The target is a thioesterase from Actinomycetes.

Target sequence: MGRTTDRFTPVTSTAHPSFAQLVDLPAYAEQPVPVAFEDNNGHLNVRHYLGIGSEGLDESLVDLGIPMDWPLREGHACFAAEHHVTYLHELRTGDRMSVRVRLLGRSERAAHALVYILDETHERVSAVFEEIFLHIDLSDRRTAPWPADVAANLDRRIAEHAALPFEAATSGSLALR

Starting binder: HNYKNYSLDDFEYDPEDDSLSLDINDHVSVILEDLEDDPAMAIVREEDDDGDILSDHFKPVPWDELEDYLDEVQAAF

Backbone model:
Amino acid sequence: MGRTTDRFTPVTSTAHPSFAQLVDLPAYAEQPVPVAFEDNNGHLNVRHYLGIGSEGLDESLVDLGIPMDWPLREGHACFAAEHHVTYLHELRTGDRMSVRVRLLGRSERAAHALVYILDETHERVSAVFEEIFLHIDLSDRRTAPWPADVAANLDRRIAEHAALPFEAATSGSLALR
Amino acid sequence: HNYKNYSLDDFEYDPEDDSLSLDINDHVSVILEDLEDDPAMAIVREEDDDGDILSDHFKPVPWDELEDYLDEVQAAF
């Protein structure tokens, strides 16, 4: 049991996977931190973490039947319903980064993912982006069941990710009580 | 317990970011963005003792549900 103390765990504290555990997952959104994304202190501005995580997640879904032009080609989309970001280590302008994705589960109309932003330069996890996203039928702009082939691909990837030799650690704070 | 009935009037406006913010306690704040939209984007932010951001929780919250949402946040922290 990987507890730090037995008194309590801080509300936002979660035992996240290490860089070494995550680098065997496919890499997405590989790029240096652009100077355009810099805050006044030379770090990646926190406002850009969601965009980077979302780009990586979208790239990871292409092979599951969710192409980047899905809205144009098929009239379908994925919209974020709720998300949580844990910031672990700041990225600095010029650091190399990548995104790794672990799918956790799905319902008829939604899916749940952990999205890791890695600092490749310093070999550490920079942030953990957790998201619930929805399948939307753009013809009526309502949630809709996943198409059968996409659902099967999601289930396969979820099963593959469930077999990984390390624990998935969610924030627990997507549902504020 | 230091329960308070928060409302929109308790927020402070940041003209640089076009956002509203409210401190729940020394480490937790609520930030509202997309102020012209309904729902607005609510961000629950946790910070450490040095003021470094530990986490952000993003949730669209309709304006007419804001007070109930603030009660939820306060109860969680």

All structures and binding changes here are computed predictions, not laboratory measurements.

Round 1. Binder Glu46 grazes target Val11, Asp56 hydrogen-bonds to target Val85 and Tyr87, and Phe77 has no steady contact. How would binding shift with Glu46Asp, Asp56Asn and Phe77Trp?

Prediction: It would probably hold about level, so the starting design remains the current lead. The pose shifts, Asp46 forms a salt bridge with target Arg7, and binder Asp17 loses its bridge to target Arg47. Asn56 keeps both hydrogen bonds, suggesting that this position needs no charge.

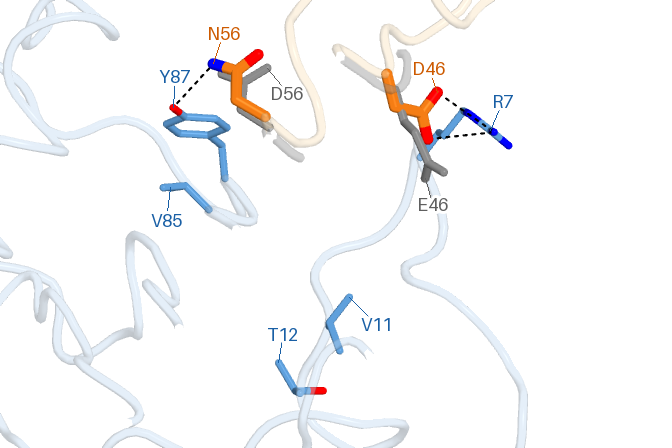
Asp56Asn and Glu46Asp near target Arg7, Val85 and Tyr87, with old side chains gray, new ones orange and target residues blue. Throughout, dashed lines are the polar contacts of just the one model drawn; the discussion ignores those that don't recur across predictions.

Round 2. On the binder's fifth strand, Asp56 hydrogen-bonds to target Tyr87, while His57 bonds to target Glu82 and rests against His84 and Leu174. Would Asp56Leu and His57Met give the target a stronger partner?

Prediction: No, a far weaker one. The backbone bond to target Val85 survives, but those to Tyr87 and Glu82 disappear, probably because greasy side chains cannot replace polar ones here.

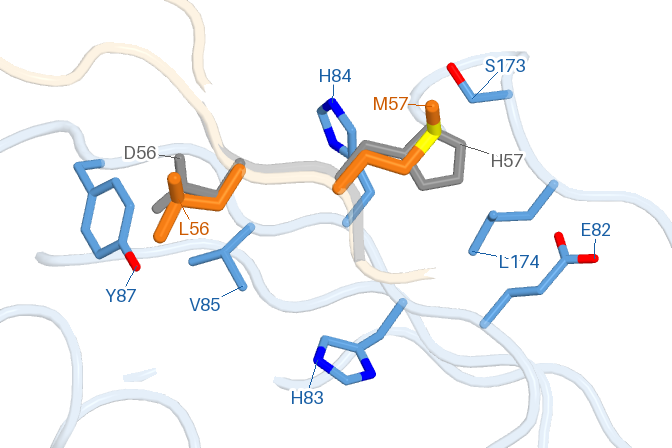
His57Met and Asp56Leu beside target Glu82, His84 and Tyr87.

Round 3. Binder Glu46 and Ser55 touch the target lightly, while Phe58 packs against target Leu50, His83 and Val85 and pairs with the His83 backbone. How would Glu46Leu, Ser55Asn and Phe58Pro change engagement?

Prediction: Engagement weakens sharply, with no reliable pose. Proline lacks the amide hydrogen used in strand pairing, a plausible cause, though the other substitutions may contribute.

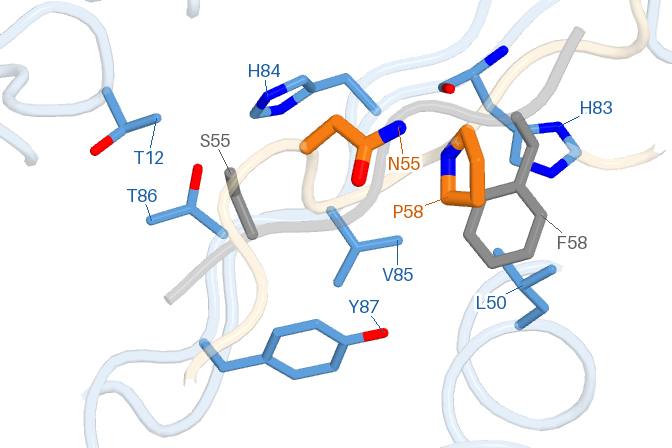
Phe58Pro and Ser55Asn, overlaid on the lead's pose, near target Leu50 and His83 to Tyr87.

Round 4. Binder Ser55 skims target His84 to Tyr87, while Tyr69 and Phe77 make no lasting contact. What would Ser55Val, Tyr69Leu and Phe77Gln do to binding?

Prediction: Probably little, and the lead stands. Val55 packs against target His84 in a shifted pose, so a small branched side chain seems tolerated.

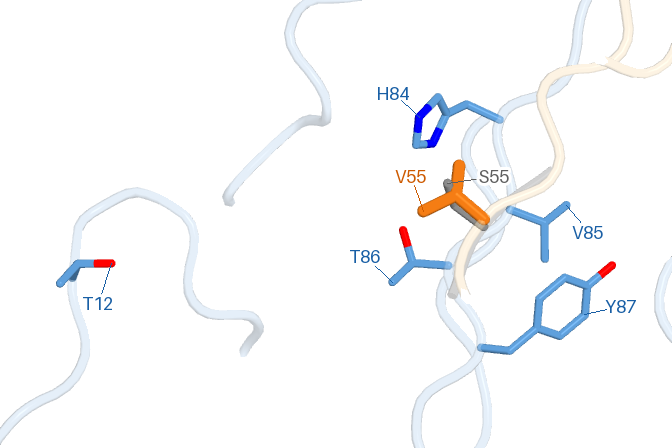
Ser55Val beside target His84 to Tyr87.

Round 5. Binder His27 sits in a loop without steady contact, and Phe58 lies against target Leu50, His83 and Val85. Would His27Asn and Phe58Ile make a stronger partner?

Prediction: Yes, and this becomes the current lead. Ile58 gives up target Val85 but keeps Leu50 and the His83 pairing, while binder His57 gains contact with target Ser173. Isoleucine favors strands and may steady this one, although its effect cannot be separated from that of Asn27.

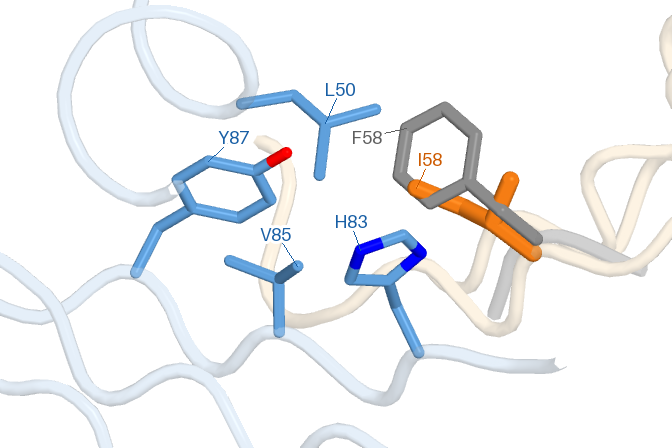
Phe58Ile among target Leu50, His83 and Val85.

Round 6. In the current lead, Glu46 hydrogen-bonds to the backbone of target Val11, Ser55 brushes the target strand, and Ser21 has no steady contact. How would Ser21Val, Glu46Met and Ser55Thr affect engagement?

Prediction: It falls steeply, and no dependable pose emerges. Methionine cannot reproduce glutamate's hydrogen bond, which may matter.

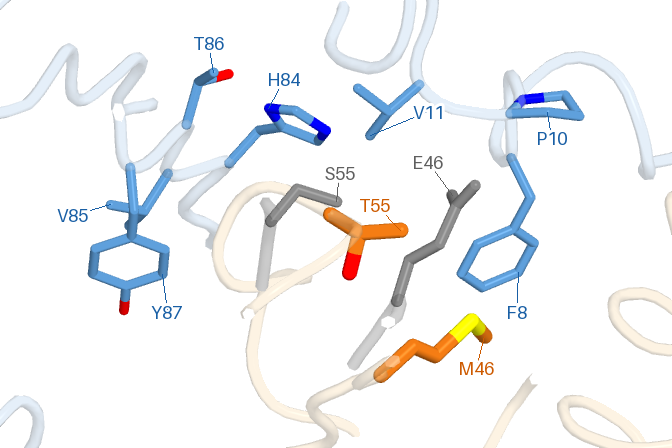
Ser55Thr and Glu46Met, overlaid on the lead's pose, near target Val11 and His84.

Round 7. Binder Glu46 and Ser55 start from those same contacts. How would binding shift with only Glu46Met and Ser55Thr?

Prediction: It would likely weaken greatly, again without a trustworthy pose. Ser21Val is therefore not needed for the loss, but either remaining substitution could be responsible.

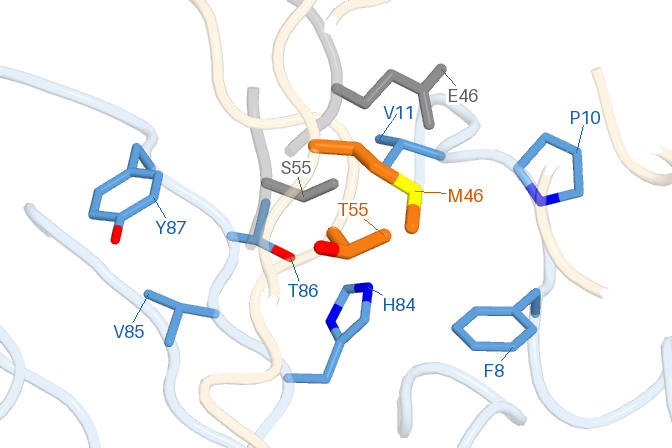
Ser55Thr and Glu46Met, overlaid on the lead's pose, with target Phe8, Pro10, Val11 and His84 to Tyr87.

Round 8. Binder Arg45 just reaches target Val46, and Ser55 lies lightly along the target strand. Would Arg45Trp and Ser55Leu yield a stronger partner?

Prediction: No, a much weaker one. The binder docks differently, with Trp45 against target Ile136, Leu138 and Arg141, and Leu55 against Phe79 and Ile136. The added hydrophobic bulk may suit the original site poorly.

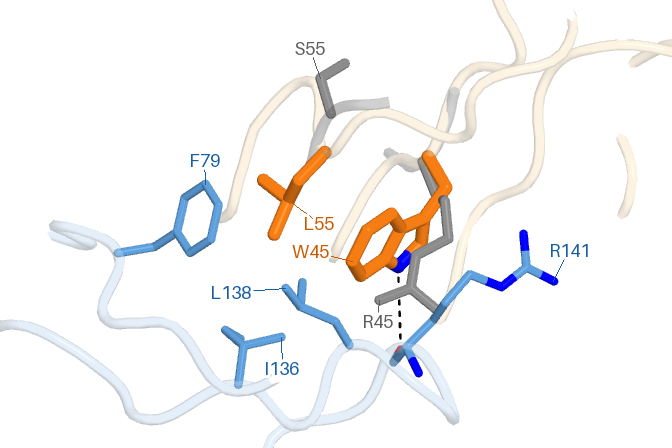
Ser55Leu and Arg45Trp, with the binders superimposed, near target Phe79, Ile136, Leu138 and Arg141.

Round 9. In the binder's helix, Glu72 grazes target Phe8 and Ala75 has no steady contact. How would Glu72Trp and Ala75Gly change engagement?

Prediction: It weakens. Neither new residue holds a contact, and binder Val44 and His57 lose target Phe8. Glycine may loosen the helix, or tryptophan may fit poorly beside this loop.

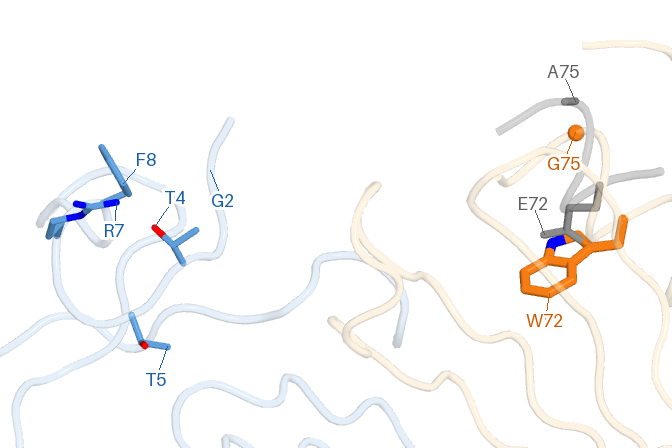
Glu72Trp and Ala75Gly near target Arg7 and Phe8.

Round 10. Binder Asp17 forms a salt bridge with target Arg47, Leu54 pairs with the target Tyr87 backbone, and Asp56 bonds to target Val85 and Tyr87. How would binding respond to Asp17Ile, Leu54Met and Asp56Ile?

Prediction: It would likely drop sharply, leaving the pose uncertain. As in round 2, a hydrophobic residue at 56 accompanies the loss, though it is never tested alone.

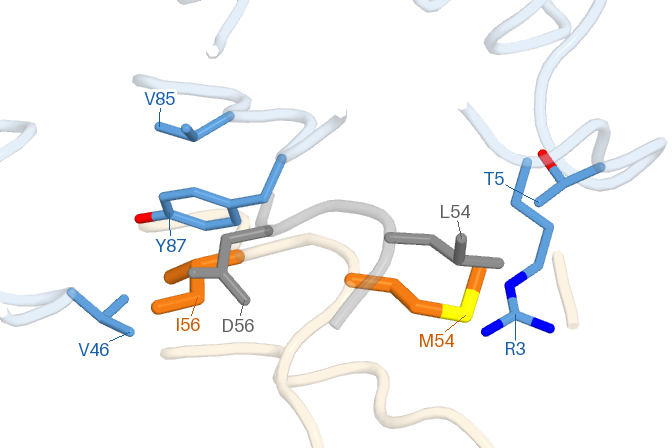
Asp56Ile and Leu54Met near target Val46, Val85 and Tyr87.

Round 11. Binder Asp17 pairs with target Arg47, Val44 rests on target Phe8, and Glu46 bonds to target Val11. Would Asp17Tyr, Val44Asp and Glu46Lys make a stronger partner?

Prediction: No, a roughly equivalent one, so the lead stays. The pose shifts, Tyr17 meets target His43, residues 44 and 46 disengage, and several Phe8 contacts vanish. The contacts do not explain this tolerance, but neither the Asp17 bridge nor the Glu46 bond appears essential.

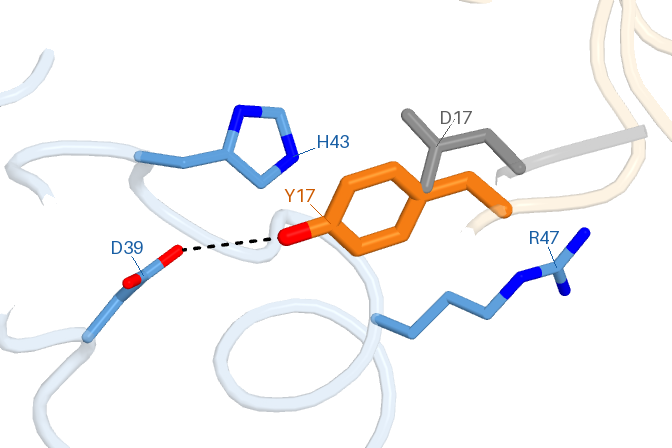
Asp17Tyr near target Asp39, His43 and Arg47.

Round 12. Binder Glu46 contacts target Val11, and Phe77 now lies against target Phe8 and Pro10. How would Glu46Ile and Phe77Leu alter engagement?

Prediction: It weakens greatly. In a different pose, Ile46 meets target Asp69, Pro71 and Leu72, and Leu77 meets Arg73. Since aspartate and lysine were tolerated at 46, hydrophobicity there may be the problem.

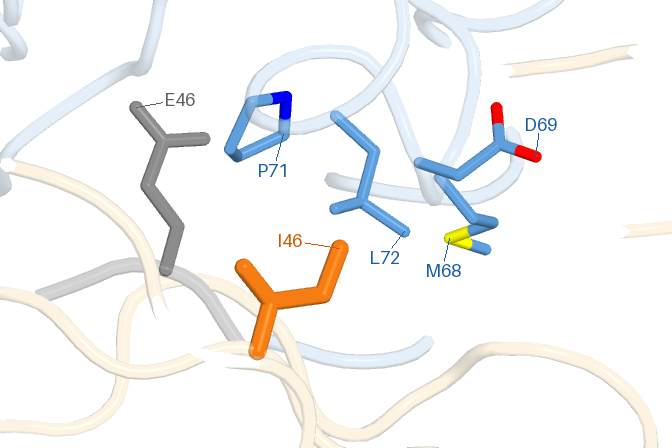
Glu46Ile, with the binders superimposed, near target Asp69, Pro71 and Leu72.

Round 13. Binder Met41 has no steady contact, Ser55 skims the target strand, and Pro60 grazes target Ala81. How would binding shift with Met41Phe, Ser55Thr and Pro60Asn?

Prediction: It would probably strengthen, and all three carry forward into the current lead. Phe41 packs against target Arg47 and Leu50, Thr55 against His84, and Asn60 brushes Phe79 to Ala81. Binder Glu33 and Asp34 gain salt bridges to Arg47. Better coverage of the target helix may help, though no substitution is isolated. Thr55's presence here points toward Glu46Met as the trouble in rounds 6 and 7.

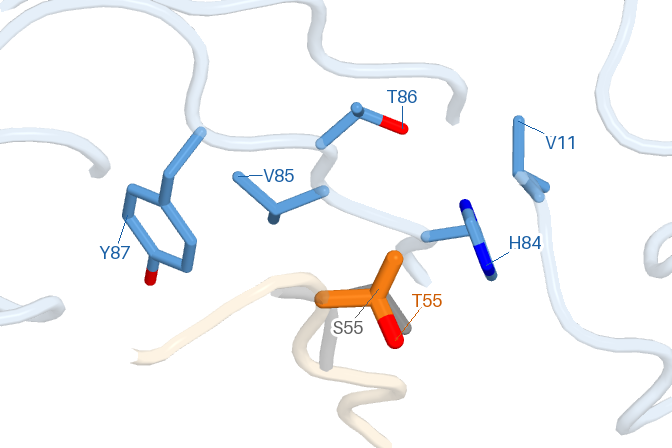
Ser55Thr beside target Val11 and His84 to Tyr87.

Round 14. Binder Glu46 now only grazes target Pro10, and Asp52 has no steady contact. Would Glu46Met and Asp52Lys give a stronger partner?

Prediction: No, a far weaker one, with no reliable pose. So slight a contact cannot explain this, but every hydrophobic replacement at 46 has accompanied a large loss. The charge reversal at 52 may also contribute.

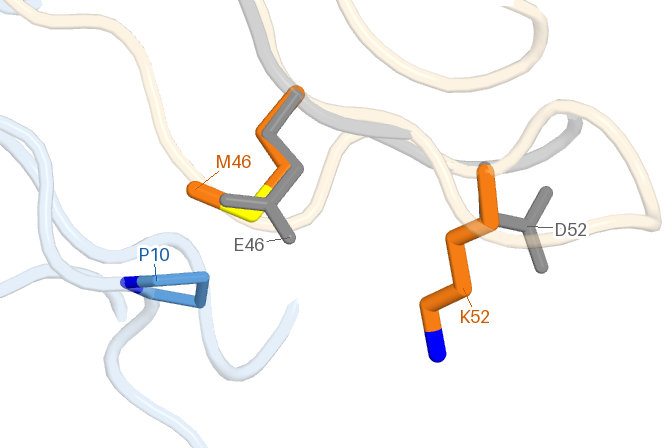
Glu46Met and Asp52Lys, overlaid on the lead's pose, with target Pro10.

Round 15. Binder Glu33 bridges to target Arg47, while Lys59 packs against target Glu82, near the like charges of Arg7 and Arg177. How would Glu33Asp and Lys59Pro change engagement?

Prediction: It weakens drastically, and no convincing pose remains. Proline probably distorts the pairing strand, and the shorter aspartate may struggle to reach Arg47.

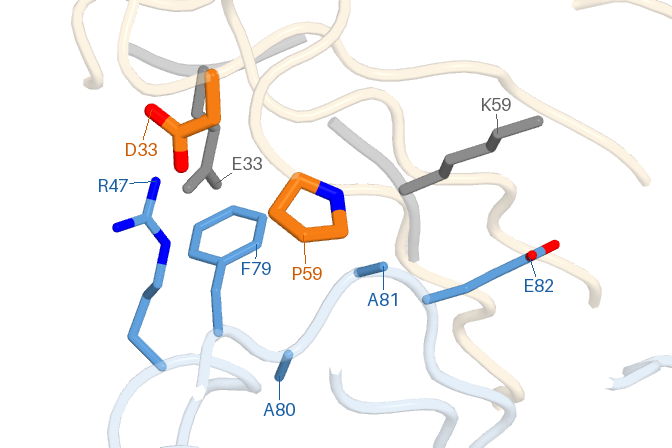
Lys59Pro and Glu33Asp, overlaid on the lead's pose, near target Arg47 and Phe79 to Glu82.

The best design is that of round 13, carrying His27Asn, Met41Phe, Ser55Thr, Phe58Ile and Pro60Asn. It has a confidently modelled interface and is predicted to bind far better than the start.

Final binder: HNYKNYSLDDFEYDPEDDSLSLDINDNVSVILEDLEDDPAFAIVREEDDDGDILTDHIKNVPWDELEDYLDEVQAAF

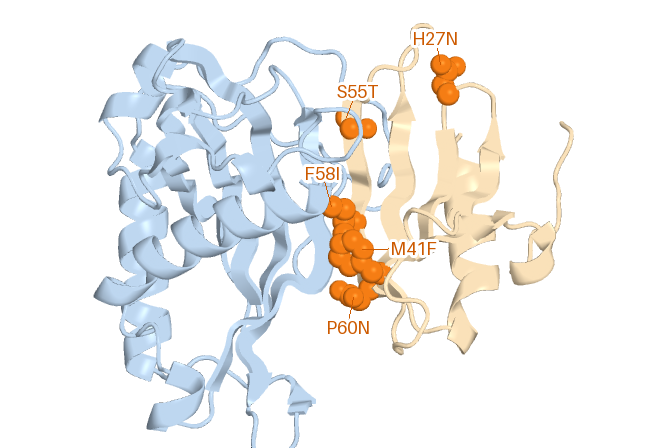
The whole final complex, with the target pale blue, the binder pale orange and side chains that differ from the start as orange spheres.

The predictions favor a binder strand whose residues 54, 56 and 58 pair with the backbone of target Tyr87, Val85 and His83. Along it, they favor a small residue such as threonine at 55, aspartate or asparagine at 56, histidine at 57 to bond with target Glu82, and isoleucine at 58 against target Leu50.

Around that strand, the best model meets target Arg47 with acidic side chains at binder 33 and 34 and phenylalanine at 41. It surrounds target Phe8 with binder Val44, His57, Tyr69, Glu72, Val73, Ala76 and Phe77, with Glu72 also bridging to target Arg7.

Although these substitutions were all tested in combination, the predictions argue against proline at binder 58 or 59, hydrophobic residues at 46 or 56, bulky hydrophobes at 45 and 55 together, and tryptophan at 72 paired with glycine at 75.